The target was the BRCT domain of mouse protein ECT2.

Target sequence: MLNLVLCFTGFRKKEELVKLVTLVHHMGGVIRKECNSKVTHLVANCTQGEKFRVAVSLGTPIMKPEWIYKAWERRNEQCFCAAVD

Starting antibody Fv, with its heavy chain (HC) and light chain (LC) each numbered sequentially: VH: QVQLQQWGAGLLKPSETLSLTCAVYGVSVRNSLLYWIRQPPGKGLEWIGEILQGSSPLYNPSLKSRVTISVDTSKNQFSLKLSSVTAADTAVYYCARGPFDLYGEGVPKMDIWGQGTMVTVSS VL: DIQMTQSPSSLSASVGDRVTITCRASQSVDILLNWYQQKPGKAPKLLIYAADILQSGVPSRFSGSGSGTDFTLTISSLQPEDFATYYCQQVWSPPRTFGQGTKLEIK

Every structure and every effect on binding described here was predicted by computation, and none was measured.

## Step 1: HC I51H and HC L52H

The neighboring CDR-H2 replacements HC I51H and HC L52H sharply reduced predicted binding relative to the starting design. HC L52 had packed against target H26 and W72, while HC I51 only grazed H26. The variant could not be placed reliably on the target. A polar imidazole may have been a poor substitute for leucine against those rings, although the two replacements were not tested separately.

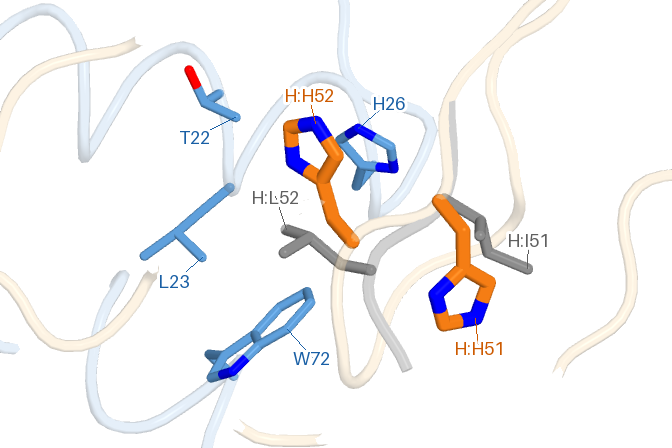
HC L52H and HC I51H overlaid on the earlier pose near target T22, L23, H26 and W72, with old side chains gray, new ones orange and target residues blue. Each close-up shows one of several predicted models, with close polar atoms joined by dashes; only those that persist from model to model count as bonds in the text.

## Step 2: HC L58H and LC L32F

With HC L58H in CDR-H2 and LC L32F in CDR-L1, predicted binding was essentially unchanged. The histidine kept the leucine's packing against target H25 and H26 and added a hydrogen bond to the H25 backbone. The phenylalanine rested on target V18, as its predecessor had. Both sites appeared to accept a ring, but neither replacement was kept.

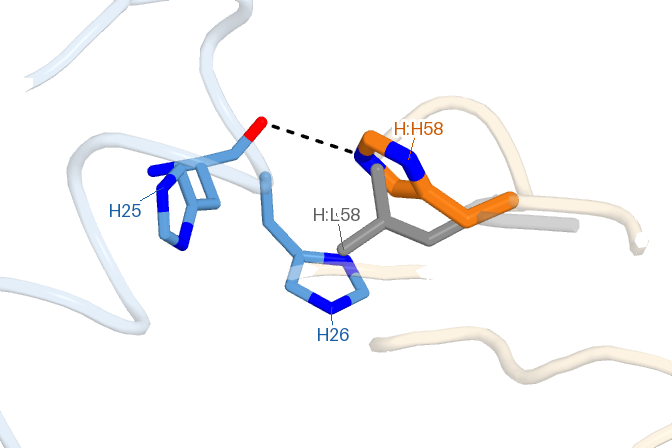
HC L58H beside target H25 and H26.

## Step 3: HC F100Y and LC L32R

Computed binding went down steeply when HC F100Y in CDR-H3 was paired with LC L32R. HC F100 had lain against target K19, T22 and L23, and LC L32 against target V18. No dependable pose emerged for the variant. Both replacements brought polar groups to largely nonpolar contacts, where burying a hydroxyl or a charge could have been costly.

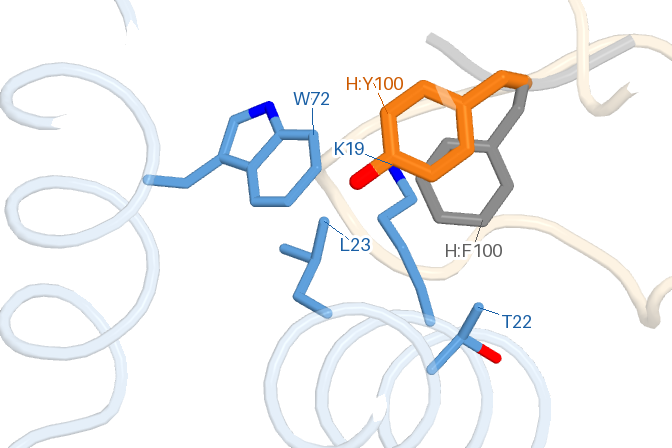
HC F100Y superimposed on the earlier pose, with target K19, T22, L23 and W72.

## Step 4: HC L58S and HC D101T

HC L58S with the CDR-H3 replacement HC D101T was inferior by the score. Serine gave up the leucine's packing on target H25 and H26 and only brushed H26, whereas threonine preserved the backbone hydrogen bond to target K19. Elsewhere, hydrogen bonds formed between the backbones of HC S56 and target H26 and between LC R96 and target T22, but LC D30 lost its salt bridge to target K14. The shorter reach of serine was a plausible cause of the decline.

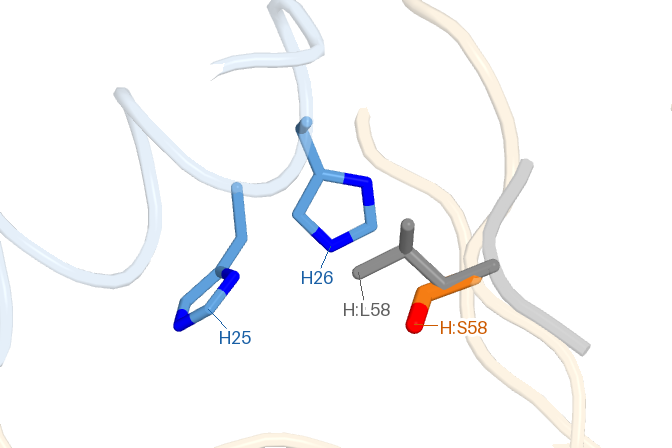
HC L58S next to target H25 and H26.

## Step 5: HC E50H and HC F100N

Together, HC E50H in CDR-H2 and HC F100N were predicted to diminish binding greatly. HC E50 had both packed against target H26 and hydrogen-bonded to it, a role well suited to a carboxylate. Asparagine lacked the broad nonpolar face that HC F100 had offered the target helix. Either loss could have mattered, but the variant's placement was too uncertain to tell.

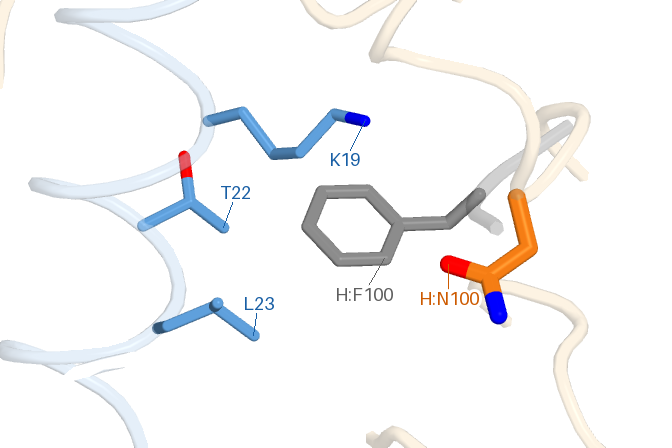
HC F100N laid over the earlier pose, with target K19, T22 and L23.

## Step 6: HC L58T and LC L32M

Predicted binding was reduced by HC L58T and LC L32M. Methionine extended the leucine's contact with target V18 to K14 and E15, but threonine made only glancing contact with target H25 and H26. The surrounding hydrogen bonds and salt bridge changed just as in step 4. That repetition suggested that a short polar side chain at HC 58 covered the histidine pair poorly.

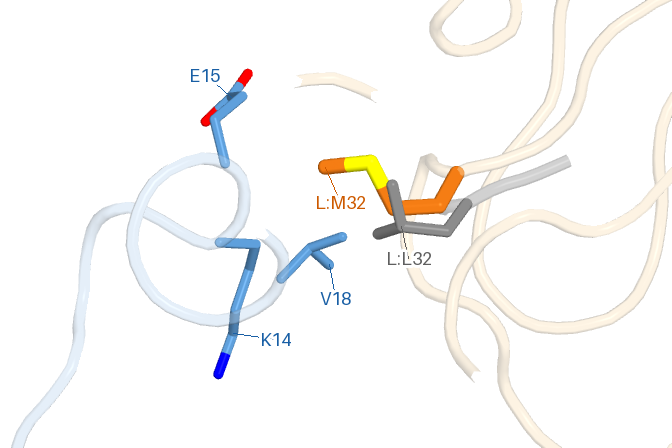
LC L32M among target K14, E15 and V18.

## Step 7: HC R30W and LC R96S

The combination of HC R30W in CDR-H1 and LC R96S in CDR-L3 left computed binding about level. Tryptophan grazed target R75 from a position that had made no steady contact, and serine lost the arginine's faint contact with target T22. HC Q53 gained a hydrogen bond to R75 as HC G54 lost its own. The salt bridge from LC D30 to target K14 also disappeared, suggesting that it was dispensable.

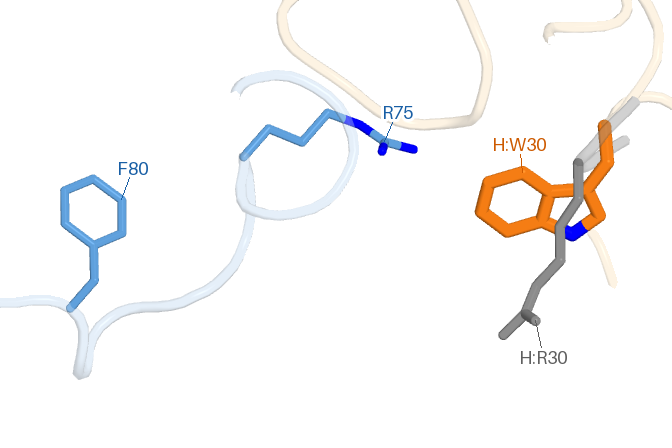
HC R30W with target R75 and F80.

## Step 8: HC E50G and HC L102F

A variant carrying HC E50G and, in CDR-H3, HC L102F was far inferior by the score. HC L102 had nestled against target L23, Y69 and W72 while its backbone bonded to K19. Glycine removed the side chain that had engaged target H26, and phenylalanine changed the shape offered to the hydrophobic patch. Without a trustworthy pose, the new contacts could not be assessed.

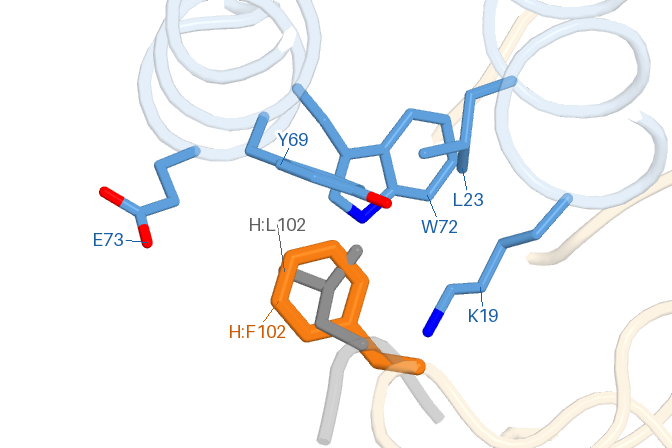
HC L102F with target K19, L23, Y69, W72 and E73.

## Step 9: HC L102Y and LC D30H

HC L102Y and the CDR-L1 replacement LC D30H strongly reduced predicted binding. Again the model settled on no clear arrangement. Histidine removed the negative charge that had paired with target K14, but step 7 had lost that bridge without evident cost. This cast some suspicion on the tyrosine, whose ring and hydroxyl may have fitted poorly against target L23, Y69 and W72.

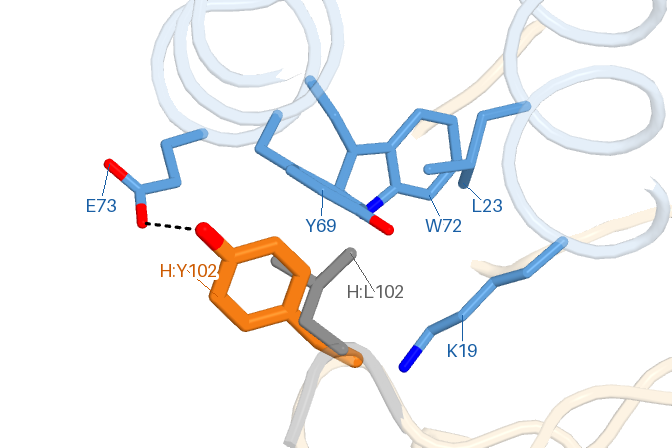
HC L102Y near target K19, L23, Y69, W72 and E73.

## Step 10: HC S55Y and HC L102W

Computed binding went down with HC S55Y in CDR-H2 and HC L102W. Tyrosine added target M27 and R75 to the serine's contacts with H26 and W72. Tryptophan retained the leucine's contacts and also packed on target K19, so bulk alone at HC 102 did not prevent a defined pose. HC L33 and HC F100 gained packing too, while HC G54 lost its backbone bond to R75. The broader contact did not explain the decline, though crowding was a possibility.

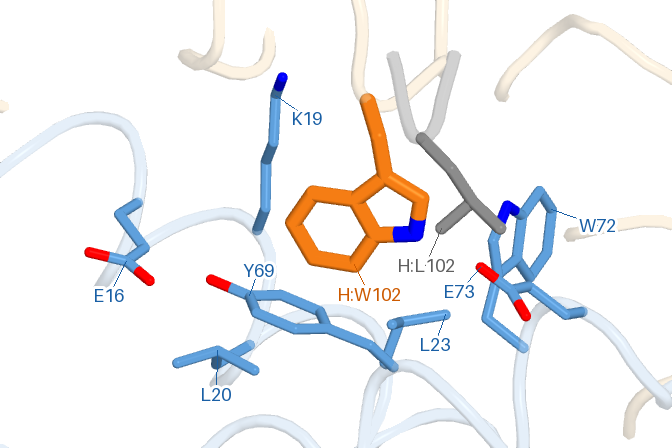
HC L102W amid target K19, L20, L23, Y69, W72 and E73.

## Step 11: HC P108G and LC L32F

Pairing HC P108G in CDR-H3 with LC L32F made little difference to predicted binding. Glycine surrendered most of the proline's contact with target V18, while phenylalanine covered both V18 and L17. HC S55 also stopped packing on target H26. Either the proline's packing mattered little or the larger LC side chain made up for it.

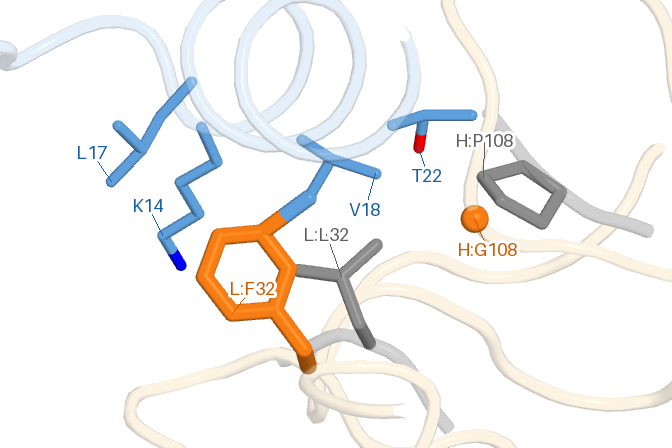
LC L32F and HC P108G with target K14, L17, V18 and T22.

## Step 12: HC S55D and HC F100L

HC S55D and HC F100L were predicted to diminish binding severely, and the variant had no well-defined pose. Aspartate put a charge where serine had sat against target H26 and W72. Leucine kept HC 100 hydrophobic but removed the flat ring that had lain on target K19, T22 and L23. Aromatic shape may therefore have mattered, although the aspartate could equally have been responsible.

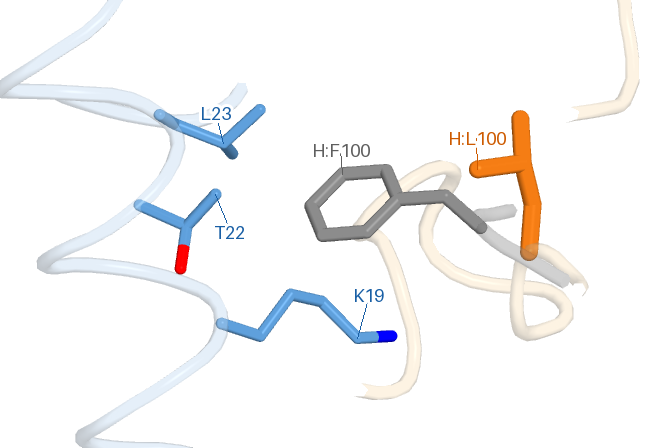
HC F100L overlaid on the earlier pose beside target K19, T22 and L23.

## Step 13: HC L58N and HC P108N

The asparagine pair HC L58N and HC P108N proved far inferior by the score. The original residues had supplied nonpolar packing, leucine on target H25 and H26 and proline on target V18, and their successors could not be located with confidence. Since both positions had tolerated other replacements, the amides may have been hard to bury without suitable hydrogen-bonding partners.

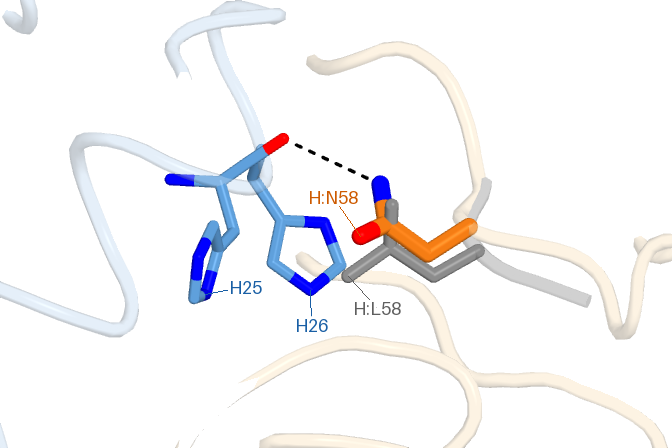
HC L58N alongside target H25 and H26.

## Step 14: HC Q53W and HC G104A

Predicted binding stayed about the same after HC Q53W in CDR-H2 and HC G104A in CDR-H3. Tryptophan lost the backbone hydrogen bond to target R75 and merely skimmed W72 and N76. Alanine kept the backbone bond to target K19, implying room for a methyl group. A salt bridge formed between HC E105 and target K13 as the one between LC D30 and target K14 broke. The starting design remained the running best.

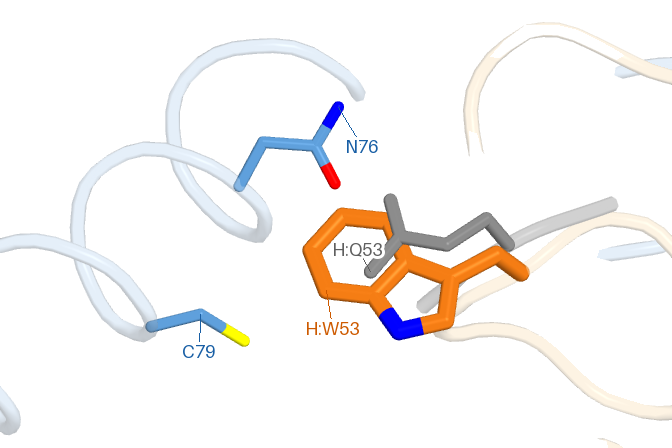
HC Q53W near target N76 and C79.

## Step 15: HC K109G and LC W92F

HC K109G in CDR-H3 and LC W92F in CDR-L3 were predicted to boost binding greatly, and both entered the running best. The tryptophan had only brushed target L17 and V21. Phenylalanine instead packed against the target's strand residues I31 and R32 and the adjoining K33, and its backbone hydrogen-bonded to H25. LC S28 and LC D30 also closed on K33, the aspartate forming a salt bridge. Meanwhile HC Q53 lost its backbone bond to target R75, and HC S55 and HC V107 lost their packing on target H26 and E15, respectively.

The smaller ring may have let the LC settle against the strand. HC 109 made no steady target contact as either lysine or glycine, but removing a charge and freeing the backbone could have helped indirectly, so the gain could be assigned only to the pair.

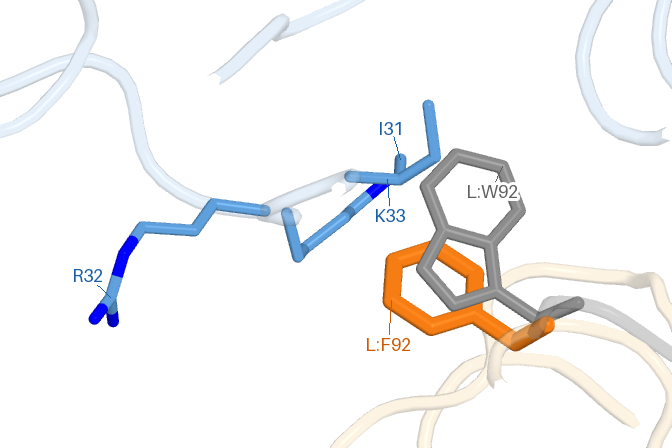
LC W92F with target I31, R32 and K33, the old binder superimposed on the new pose.

## Step 16: HC E105Q and LC V91T

With HC E105Q in CDR-H3 and LC V91T in CDR-L3, computed binding went up over the running best, and both were kept. Their own contacts explained little. Glutamine retained a marginal contact with target E15 and lost one with K19, while threonine grazed target V21 and H25 just as valine had. Elsewhere, the framework residue LC Y49 gained a hydrogen bond to E15, and LC I53 stopped packing on target K14. Neutralizing HC 105 may have eased repulsion from E15, though that replacement was not tested alone.

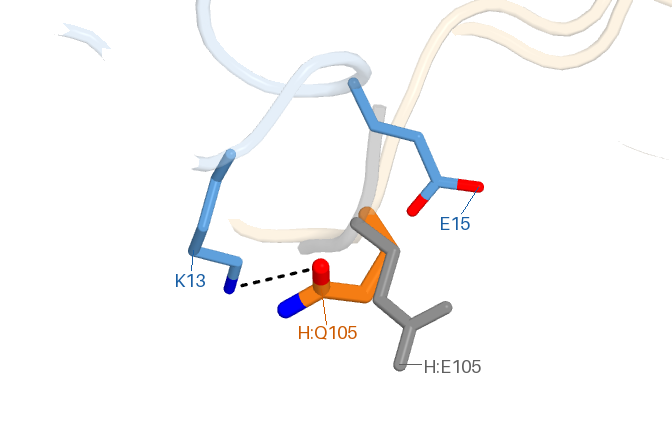
HC E105Q beside target K13 and E15.

## The resulting design

The best design overall carried HC E105Q, HC K109G, LC V91T and LC W92F. It was far superior to the start by the score, and its interface was modelled with moderate confidence.

Final sequence: VH: QVQLQQWGAGLLKPSETLSLTCAVYGVSVRNSLLYWIRQPPGKGLEWIGEILQGSSPLYNPSLKSRVTISVDTSKNQFSLKLSSVTAADTAVYYCARGPFDLYGQGVPGMDIWGQGTMVTVSS VL: DIQMTQSPSSLSASVGDRVTITCRASQSVDILLNWYQQKPGKAPKLLIYAADILQSGVPSRFSGSGSGTDFTLTISSLQPEDFATYYCQQTFSPPRTFGQGTKLEIK

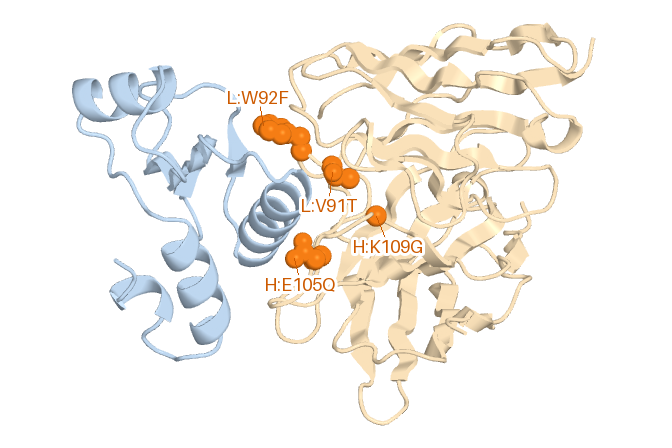
The whole final complex, with the target pale blue, the binder pale orange and the side chains that differ from the start as orange spheres.

## What the predictions favored

On the HC, the predictions favored keeping hydrophobic side chains against the target's helices: HC F100 on K19 and L23, HC L102 on L23, Y69 and W72, and HC L52 on H26 and W72. HC 58 appeared to need enough surface to cover target H25 and H26, which leucine or histidine supplied. Hydrogen bonds surrounded this packing, from HC E50 to target H26, from HC Y103 to target E73, and from the HC loop backbones to target K19 and R75.

On the LC, the favored arrangement placed F92 against target I31, R32 and K33, with a nonpolar LC 32 over target V18. The acidic LC D30 and LC D52 paired with target K33 and K14, respectively, while LC Y49 hydrogen-bonded to target E15 and LC R96 to target H25. Both predicted gains came from smaller or similarly sized residues at positions that had made little or no contact.

Because replacements came in pairs, the cautions remained inferences. The predictions disfavored variants that replaced HC E50, L52, F100 or L102, put serine, threonine or asparagine at HC 58, or brought a charge to HC 55 or LC 32. Adding aromatic bulk brought no predicted gain. They favored a binder that preserved its HC core and adjusted size and polarity around it.